# Substitutions in a minibinder against a SUKH-4 immunity protein

The target was the SUKH-4 immunity protein of a toxin-antitoxin system from Actinomycetes, or possibly one domain of it.

Target sequence: MAPVGKMGRIMTFMEHSPRILQDRIRALGLPELVALIAVDGGATVHPELWYRAEAVGDPAWSIVRVSGRDDLTPLWACDTTTAFACDDGTFLEWDAEEDAPWRTFPDFEGLVRSLLTDLYEDEESEASRQAIARAMLPGRSTDRALEPEDR

Starting binder, 94 residues: MESPYEKKKRERRERFKAMKELIKENPEIHDRFDRIFRRLDESGDGDENEELEKELEEAIEEFKKLLEKRYPDLEFGRNEVRKFGRYAAMLKSQ

Predicted starting complex, target first:
């Protein structure tokens, strides 16, 4: 079992201040709704995000503490799994029960595609998935993100 | 064969689909979740609604028992069922 890492000052502030988390998300240049999801949950953006894009919770902070990484910004959760942005512009999914990320993504579109694939596999309607894609990728083509991953 | 990632994603999907199927088959339970969550939202702070939270816990346990009987190979968490109850209530408001 990996030793528990020390959590940095900014990570501690984000854990205890929703506003600081949101400010960090905004500083990364992500759409405003991501800052809303992180604090208020995905249902505030679209009802069908209630489960797959929950507000950031305790599992995210467990991951930060165990990893010792200070370059992670949590964006949303699904139960024990958290989606993070990294300071280098990449993204990852990490489950609190694991000592390493499950997946990494080169950009936000890739992370959104993973979320939309979950919704596709949940059999959510095309209209709902299209609405979510447009909200999460404003002013951009959504075609690639809406194409389900080969799982 | 199946990675822990793939397994957890598949199991979450199976539980979500199961809950959606069972709630459609049980409109009385759906209505119960809707009424309880609506009343909780109207009352504000949950600390003052101990009886309403007790009613919610009973509804959760009832639905969870039906899920376990109908889908014996799936494991349903109490918190997951509560979150689903909230989702089901939102469906009624649409």
């Amino acid at each position: 079992m990996a030793p528990v890492g020390k959590m940095g000052r900014i990570m501690t502030f984000m854990e205890h201040s929703p506003r600081i988390l949101q400010d960090r998300i905004r500083a990364l240049g992500l759409p405003e709704l991501v800052a809303l999801i992180a604090v208020d949950g995905g249902a505030t953006v679209h009802p069908e995000l209630w489960y797959r894009a929950e507000a950031v919770g305790d599992p995210a902070w467990s991951i930060v503490r165990v990893s010792g990484r200070d370059d992670l910004t949590p964006l949303w959760a699904c139960d024990t799994t958290t989606a993070f942005a990294c300071d280098d512009g990449t993204f990852l999914e990490w489950d609190a029960e694991e000592d390493a990320p499950w997946r990494t993504f080169p950009d936000f579109e890739g992370l959104v595609r993973s979320l939309l694939t979950d919704l596709y596999e949940d059999e959510e309607s095309e209209a709902s998935r299209q609405a979510i894609a447009r909200a999460m990728l404003p002013g951009r083509s959504t075609d690639r993100a809406l194409e389900p991953e080969d799982r | 064969m199946e990675s822990p990632y793939e397994k957890k994603k598949r199991e979450r999907r199976e539980r979500f689909k199961a809950m959606k199927e069972l709630i459609k088959e049980n409109p009385e339970i759906h209505d119960r979740f809707d009424r309880i969550f609506r009343r909780l939202d109207e009352s504000g702070d949950g600390d003052e609604n101990e009886e309403l939270e007790k009613e919610l816990e009973e509804a959760i346990e009832e639905f969870k028992k039906l899920l376990e009987k109908r889908y014996p190979d799936l494991e349903f968490g109490r918190n997951e069922v509560r979150k689903f109850g909230r989702y089901a209530a939102m469906l009624k408001s649409q």

The target's site was largely acidic. Its aromatic residues Trp50, Tyr51 and Trp102 lay among carboxylates that included Glu48, Glu54, Asp79, Asp95, Asp118, Glu121 and Glu124. The binder met this surface with helix 1, rich in lysine and arginine, and helix 4.

All structures and outcomes here were computed, and none was measured by experiment. Each variant was made from the running best, initially the starting design, and its substitutions were carried forward only where stated. Below, target residues are marked as such, and all others belong to the binder.

## F84L

The F84L variant's affinity for the target was estimated to be higher than that of the starting design, and it became the running best. In helix 4, leucine rested against target Trp50, as phenylalanine had. Met19 gained contact with target Trp50 and Tyr51, and Lys20 formed a salt bridge to target Glu48, while Lys9 lost its bridge to target Glu93. The smaller side chain may have let its neighbours settle differently in this background.

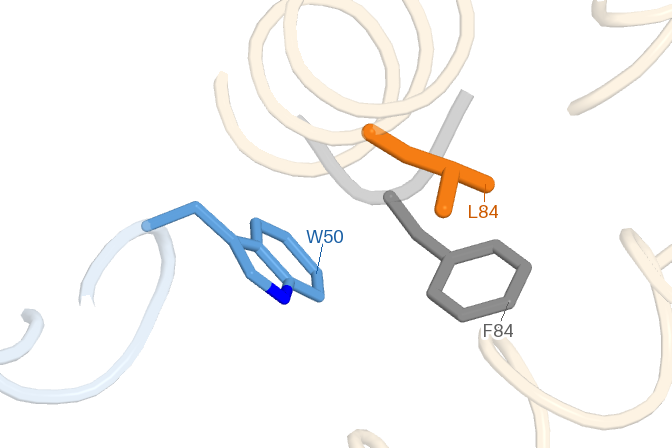
F84L beside target Trp50, with the old side chain in gray, the new one in orange and the target's residues in blue. In every panel, a dashed line is a polar contact in that particular model; a bond that most other predictions lack is treated as absent in the text.

## K9Y

Per the model, binding after K9Y moved sharply downward relative to the running best. Lys9, in helix 1, had paired with target Asp118, despite lying near the positive target Arg151. The variant could not be placed reliably, so the lost charge pair is only a plausible explanation.

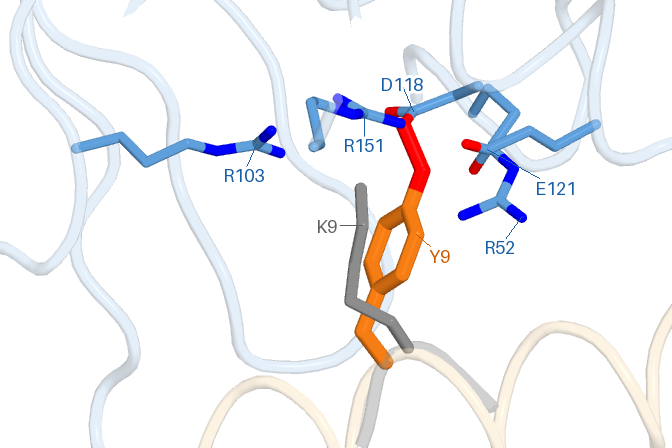
K9Y with target Asp118, Glu121 and Arg151.

## K20E

In predicted binding, K20E against the running best gave a large advantage to the running best. Lys20, in helix 1, had bridged target Glu48 and Glu124. Glutamate put a negative charge near those same carboxylates, probably turning attraction into repulsion.

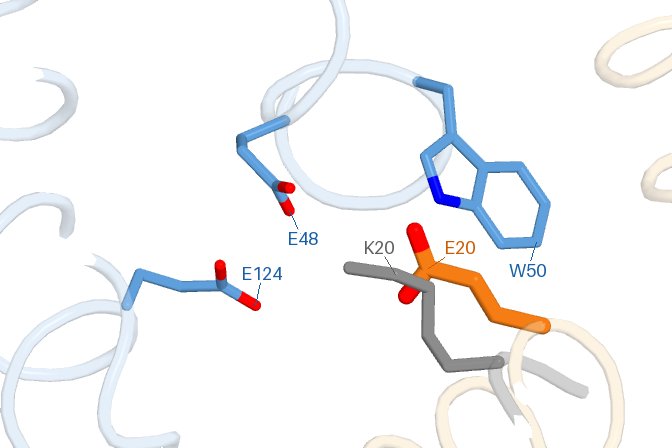
K20E with target Glu48, Trp50 and Glu124.

## K20R+Y87Q+Q94L

Modelled binding after K20R+Y87Q+Q94L was much weaker. Arg20 kept the salt bridge to target Glu124 but not to target Glu48. In helix 4, Tyr87 had touched target Pro47, Glu48 and Trp50 and hydrogen-bonded to that glutamate; Gln87 reached only the tryptophan, which Leu94, in the terminal loop, now also touched. Releasing target Glu48 may have mattered, although the substitutions were not separated.

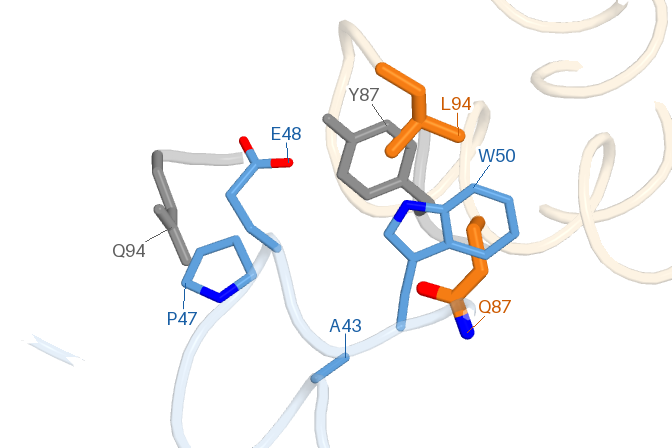
Y87Q and Q94L with target Pro47, Glu48 and Trp50.

## R13P+F16H+K83M

With R13P+F16H+K83M included, the binder was expected to underperform the running best by a wide margin. Arg13 and Lys83 had formed salt bridges to target Glu121 and Glu54, respectively, and Phe16 had lain against target Trp50, Tyr51 and Asp122. No dependable arrangement emerged for the variant. Both positive charges were gone, and proline, lacking a backbone amide hydrogen, may also have disrupted helix 1.

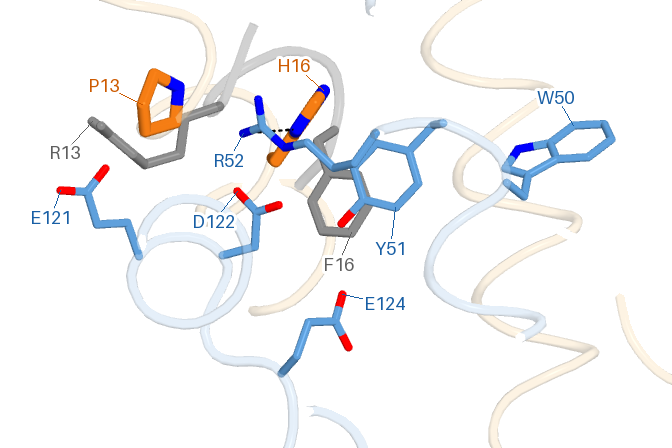
F16H and R13P with target Trp50, Tyr51, Glu121 and Asp122.

## R13F+F16M+K20R

The R13F+F16M+K20R variant's affinity was estimated to be far lower than that of the running best. Met16 and Arg20 kept their predecessors' partners, whereas Phe13 touched target Asp122 and gave up the salt bridge to target Glu121. A neutral ring suits acidic neighbours poorly, which makes position 13 a suspect, though an unproven one.

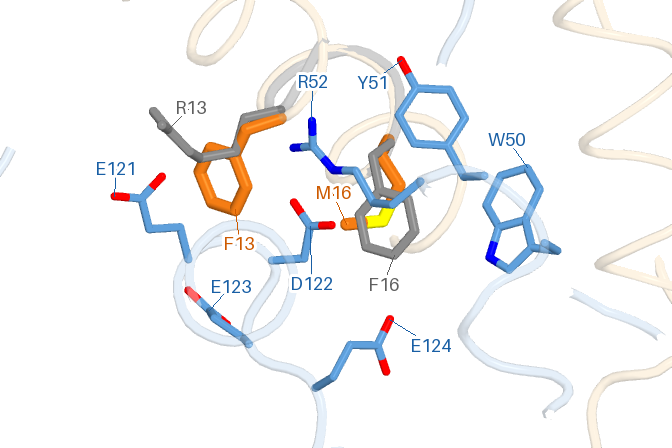
F16M and R13F with target Trp50, Tyr51, Glu121 and Asp122.

## F16N+K83A+L91A

Per the model, binding after F16N+K83A+L91A moved downward. Asn16 still met target Trp50 and Tyr51 but no longer target Asp122. Ala83 touched target Glu54 with no charge to pair with it, and position 91 had no consistent contact before or after. Both the reduced nonpolar surface and the missing salt bridge could have contributed.

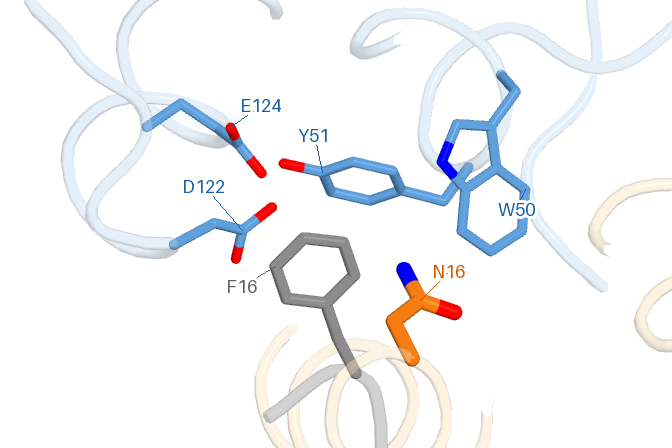
F16N with target Trp50, Tyr51 and Asp122.

## P4I+K20R+M90R

Comparing P4I+K20R+M90R with the running best, predicted binding strongly favored the running best. Ile4, early in helix 1, made fuller contact with target Glu98, but Arg90, in helix 4, only grazed target Ala43 and Pro47, nonpolar residues against which methionine had rested. Arg20 again lacked the bridge to target Glu48, and Met19 left target Trp50 and Tyr51. Together, these losses apparently outweighed the gain.

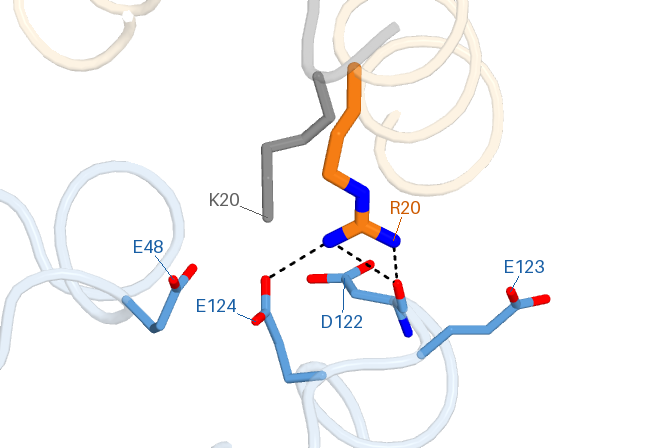
K20R with target Glu48, Asp122 and Glu124.

## R15Y

Computed binding after R15Y was weaker. Arg15, in helix 1, had formed a salt bridge with target Asp79, while tyrosine found no lasting partner. Met19 and Glu80 also lost contact with target Tyr51, so the cost may have extended beyond the charge pair.

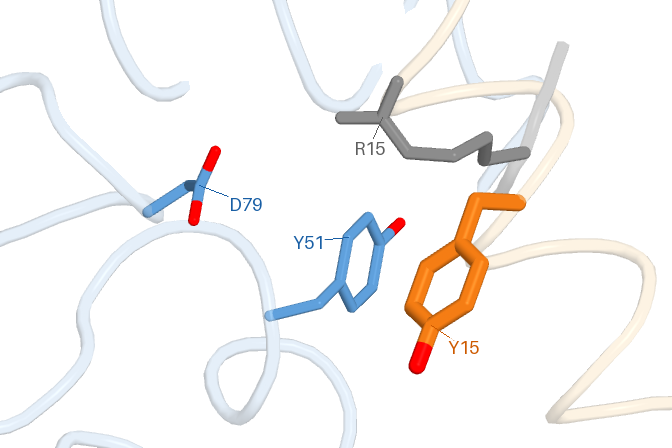
R15Y with target Tyr51 and Asp79.

## Y87V

As long as Y87V was included, the binder was predicted to fall far short of the running best. Valine still touched target Trp50 but lost target Pro47 and Glu48, including the hydrogen bond, and several helix 1 contacts shifted. This single substitution suggested that tyrosine's reach and hydroxyl supplied something a short nonpolar side chain could not.

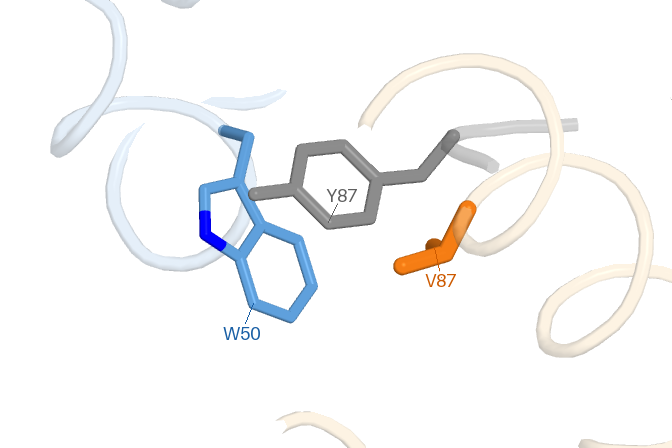
Y87V beside target Trp50, with the old binder laid onto the new pose.

## R12F+Y87M+Q94L

The R12F+Y87M+Q94L variant's affinity was estimated to be lower than that of the running best. Arg12, in helix 1, had bridged target Asp79 and Asp95 and hydrogen-bonded to target Thr80 and Thr81. Phe12 lay against target Tyr51, Arg52, Cys78 and Asp79 without those polar bonds. Met87 retained only target Trp50, and Leu94 had no stable contact. Lost polar interactions at either 12 or 87 could explain the decline.

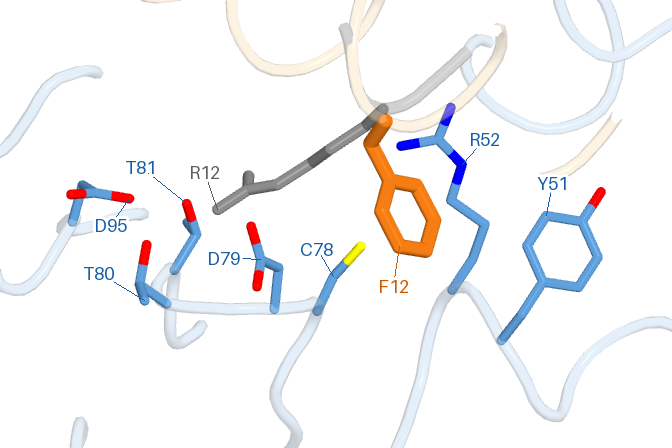
R12F with target Tyr51, Cys78, Asp79 and Asp95.

## F16L

Per the model, binding after F16L moved upward, and the running best now carried F84L+F16L. Leucine kept phenylalanine's contacts with target Trp50, Tyr51 and Asp122. Arg13 gained contact with that aspartate, while Lys9 came near the like charge of target Arg52. A compact, branched hydrophobic side chain may have fitted better, but the contacts alone did not settle why.

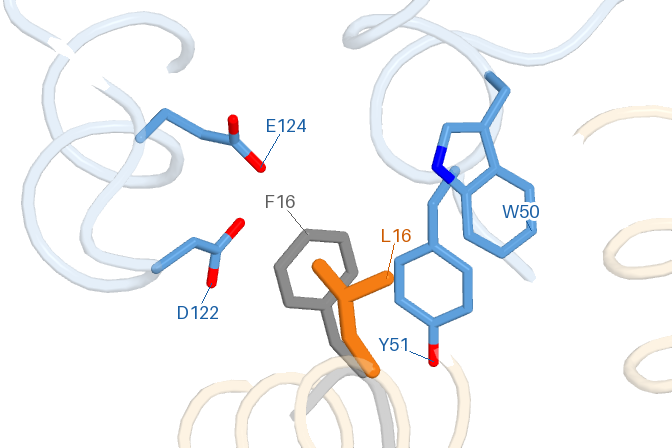
F16L with target Trp50, Tyr51 and Asp122.

## K8S+M19R+E80W

For K8S+M19R+E80W against the running best, the predicted binding advantage went heavily to the running best. Lys8, in helix 1, had lain against target Trp102 and bridged target Asp95 and Glu97. Met19 had touched target Tyr51, to which Glu80, in helix 4, hydrogen-bonded. The variant's placement was too uncertain to reveal new contacts or single out a cause.

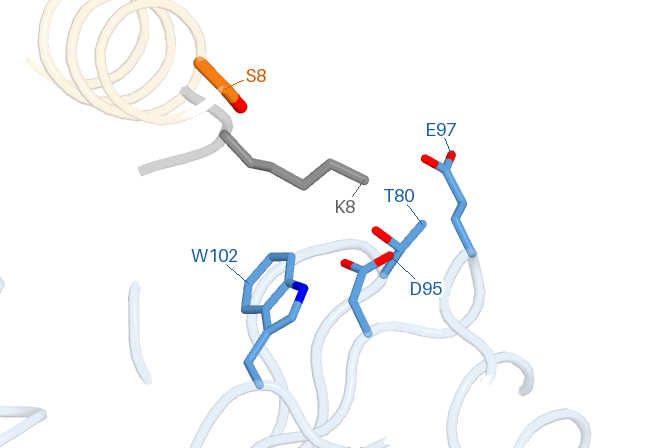
K8S with target Asp95, Glu97 and Trp102, the variant laid onto the earlier design's pose.

## R12K

Predicted binding after R12K was weaker. Lysine preserved the salt bridge to target Asp79 and made a backbone hydrogen bond with target Tyr51, but lost the links to target Asp95, Thr80 and Thr81. Arginine's branched guanidinium group can serve more partners than lysine's amine, which seemed to matter in this background.

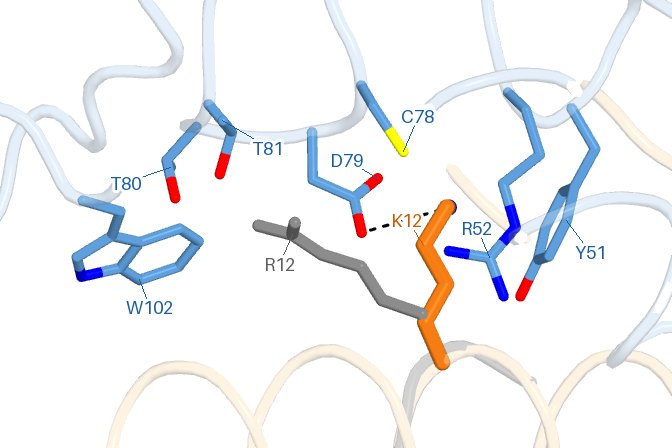
R12K with target Tyr51, Asp79, Thr80 and Thr81.

## Y5M

With Y5M included, the binder was expected to track the running best closely, and the substitution was not kept. Met5, in helix 1, stayed against target Trp102 and Arg103 but lost tyrosine's hydrogen bond to the arginine. That bond was perhaps dispensable, or was offset by new salt bridges from Lys9 to target Glu93 and from Arg15 to target Asp79.

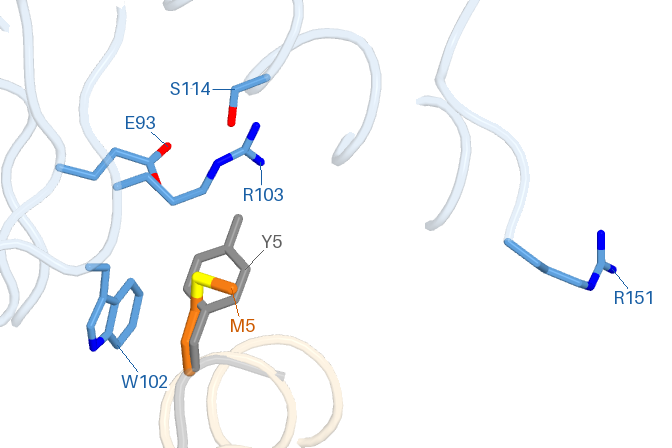
Y5M with target Glu93, Trp102 and Arg103.

## K83Y

The K83Y variant's affinity was estimated to be lower than that of the running best. Tyrosine maintained contact with target Trp50 and Glu54 but could not form lysine's salt bridge to the glutamate. Bulk alone therefore seemed unable to replace positive charge at this point on helix 4.

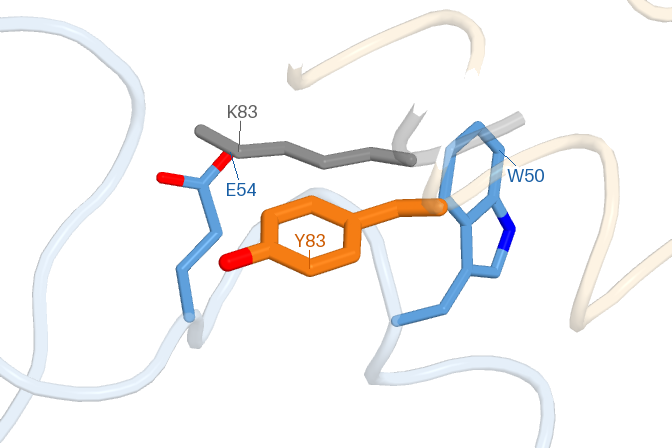
K83Y with target Trp50 and Glu54.

## Y5E+R15M+K83N

Per the model, binding after Y5E+R15M+K83N moved steeply downward. Glu5 still touched target Trp102 and Arg103 but brought a negative charge near target Glu93. Met15 leaned on target Tyr51, which arginine had only brushed, and Asn83 lost target Glu54. Every substitution made the binder less positive, a likely handicap against an acidic site.

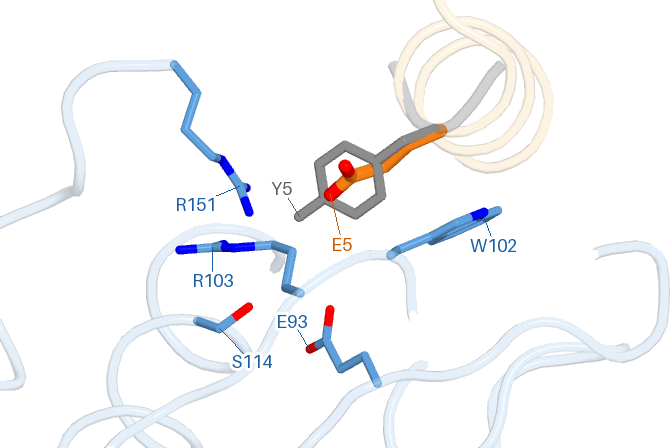
Y5E with target Glu93, Trp102 and Arg103.

## R12K+K83R+L84F

In predicted binding, R12K+K83R+L84F against the running best gave the advantage to the variant, and all three substitutions were kept. Lys12 bridged target Glu54 and Asp79, where arginine had bridged target Asp79 and Asp95. Arg83 retained its position's bridge to target Glu54 and added a hydrogen bond to the backbone of target Trp50. The restored Phe84 touched that tryptophan, as leucine had.

R12K alone had been unfavorable, and L84F reversed an earlier gain. Either K83R outweighed both or the substitutions worked differently together; no variant distinguished these explanations.

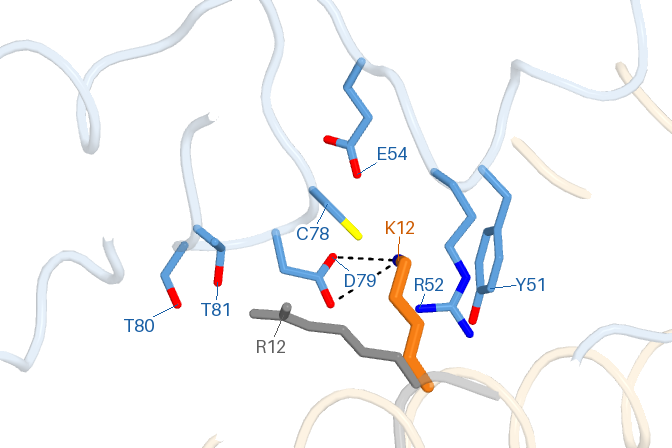
R12K with target Tyr51, Glu54 and Asp79.

## The final design

The R12K+K83R+L84F variant was the overall best, with predicted binding far stronger than at the start. Because position 84 had reverted, it differed from the starting design by R12K+F16L+K83R.

Final sequence: MESPYEKKKREKRERLKAMKELIKENPEIHDRFDRIFRRLDESGDGDENEELEKELEEAIEEFKKLLEKRYPDLEFGRNEVRRFGRYAAMLKSQ

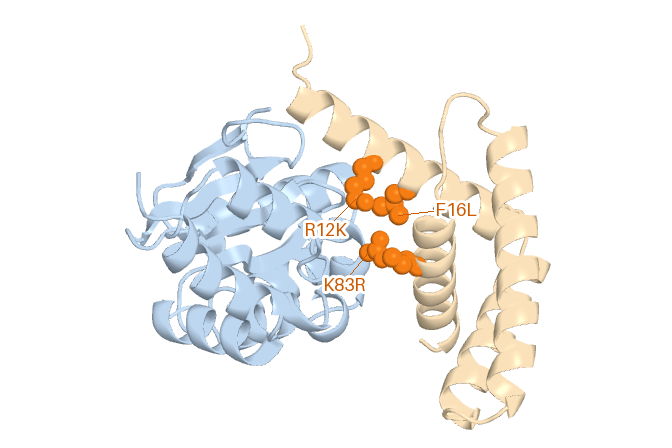
The final complex, with the target in pale blue, the binder in pale orange and side chains that differ from the start as orange spheres.

## What this target wanted from a binder

The predictions favored positive side chains along helix 1, facing the target's carboxylates: Lys8 toward target Asp95 and Glu97, Lys9 toward target Asp118, Arg13 toward target Glu121, Arg15 toward target Asp79, and Lys20 toward target Glu124. Single substitutions supported positions 9, 15 and 20, whereas 8 and 13 were changed only in combinations. Position 12 did best with arginine or lysine, depending on context, and position 83 with a long positive side chain reaching target Glu54.

Around target Trp50 and Tyr51, the predictions favored hydrophobic contact, with leucine at 16 and leucine or phenylalanine at 84. Tyrosine was preferred at 87, where it also hydrogen-bonded to target Glu48. Position 5 accepted tyrosine or methionine against target Trp102.

They disfavored introducing acidic residues beside the target's carboxylates, exchanging salt bridges for aromatic rings, and shortening Tyr87. Proline within helix 1 and arginine at 20 appeared only in poorly faring combinations, so both warranted caution without being individually blamed.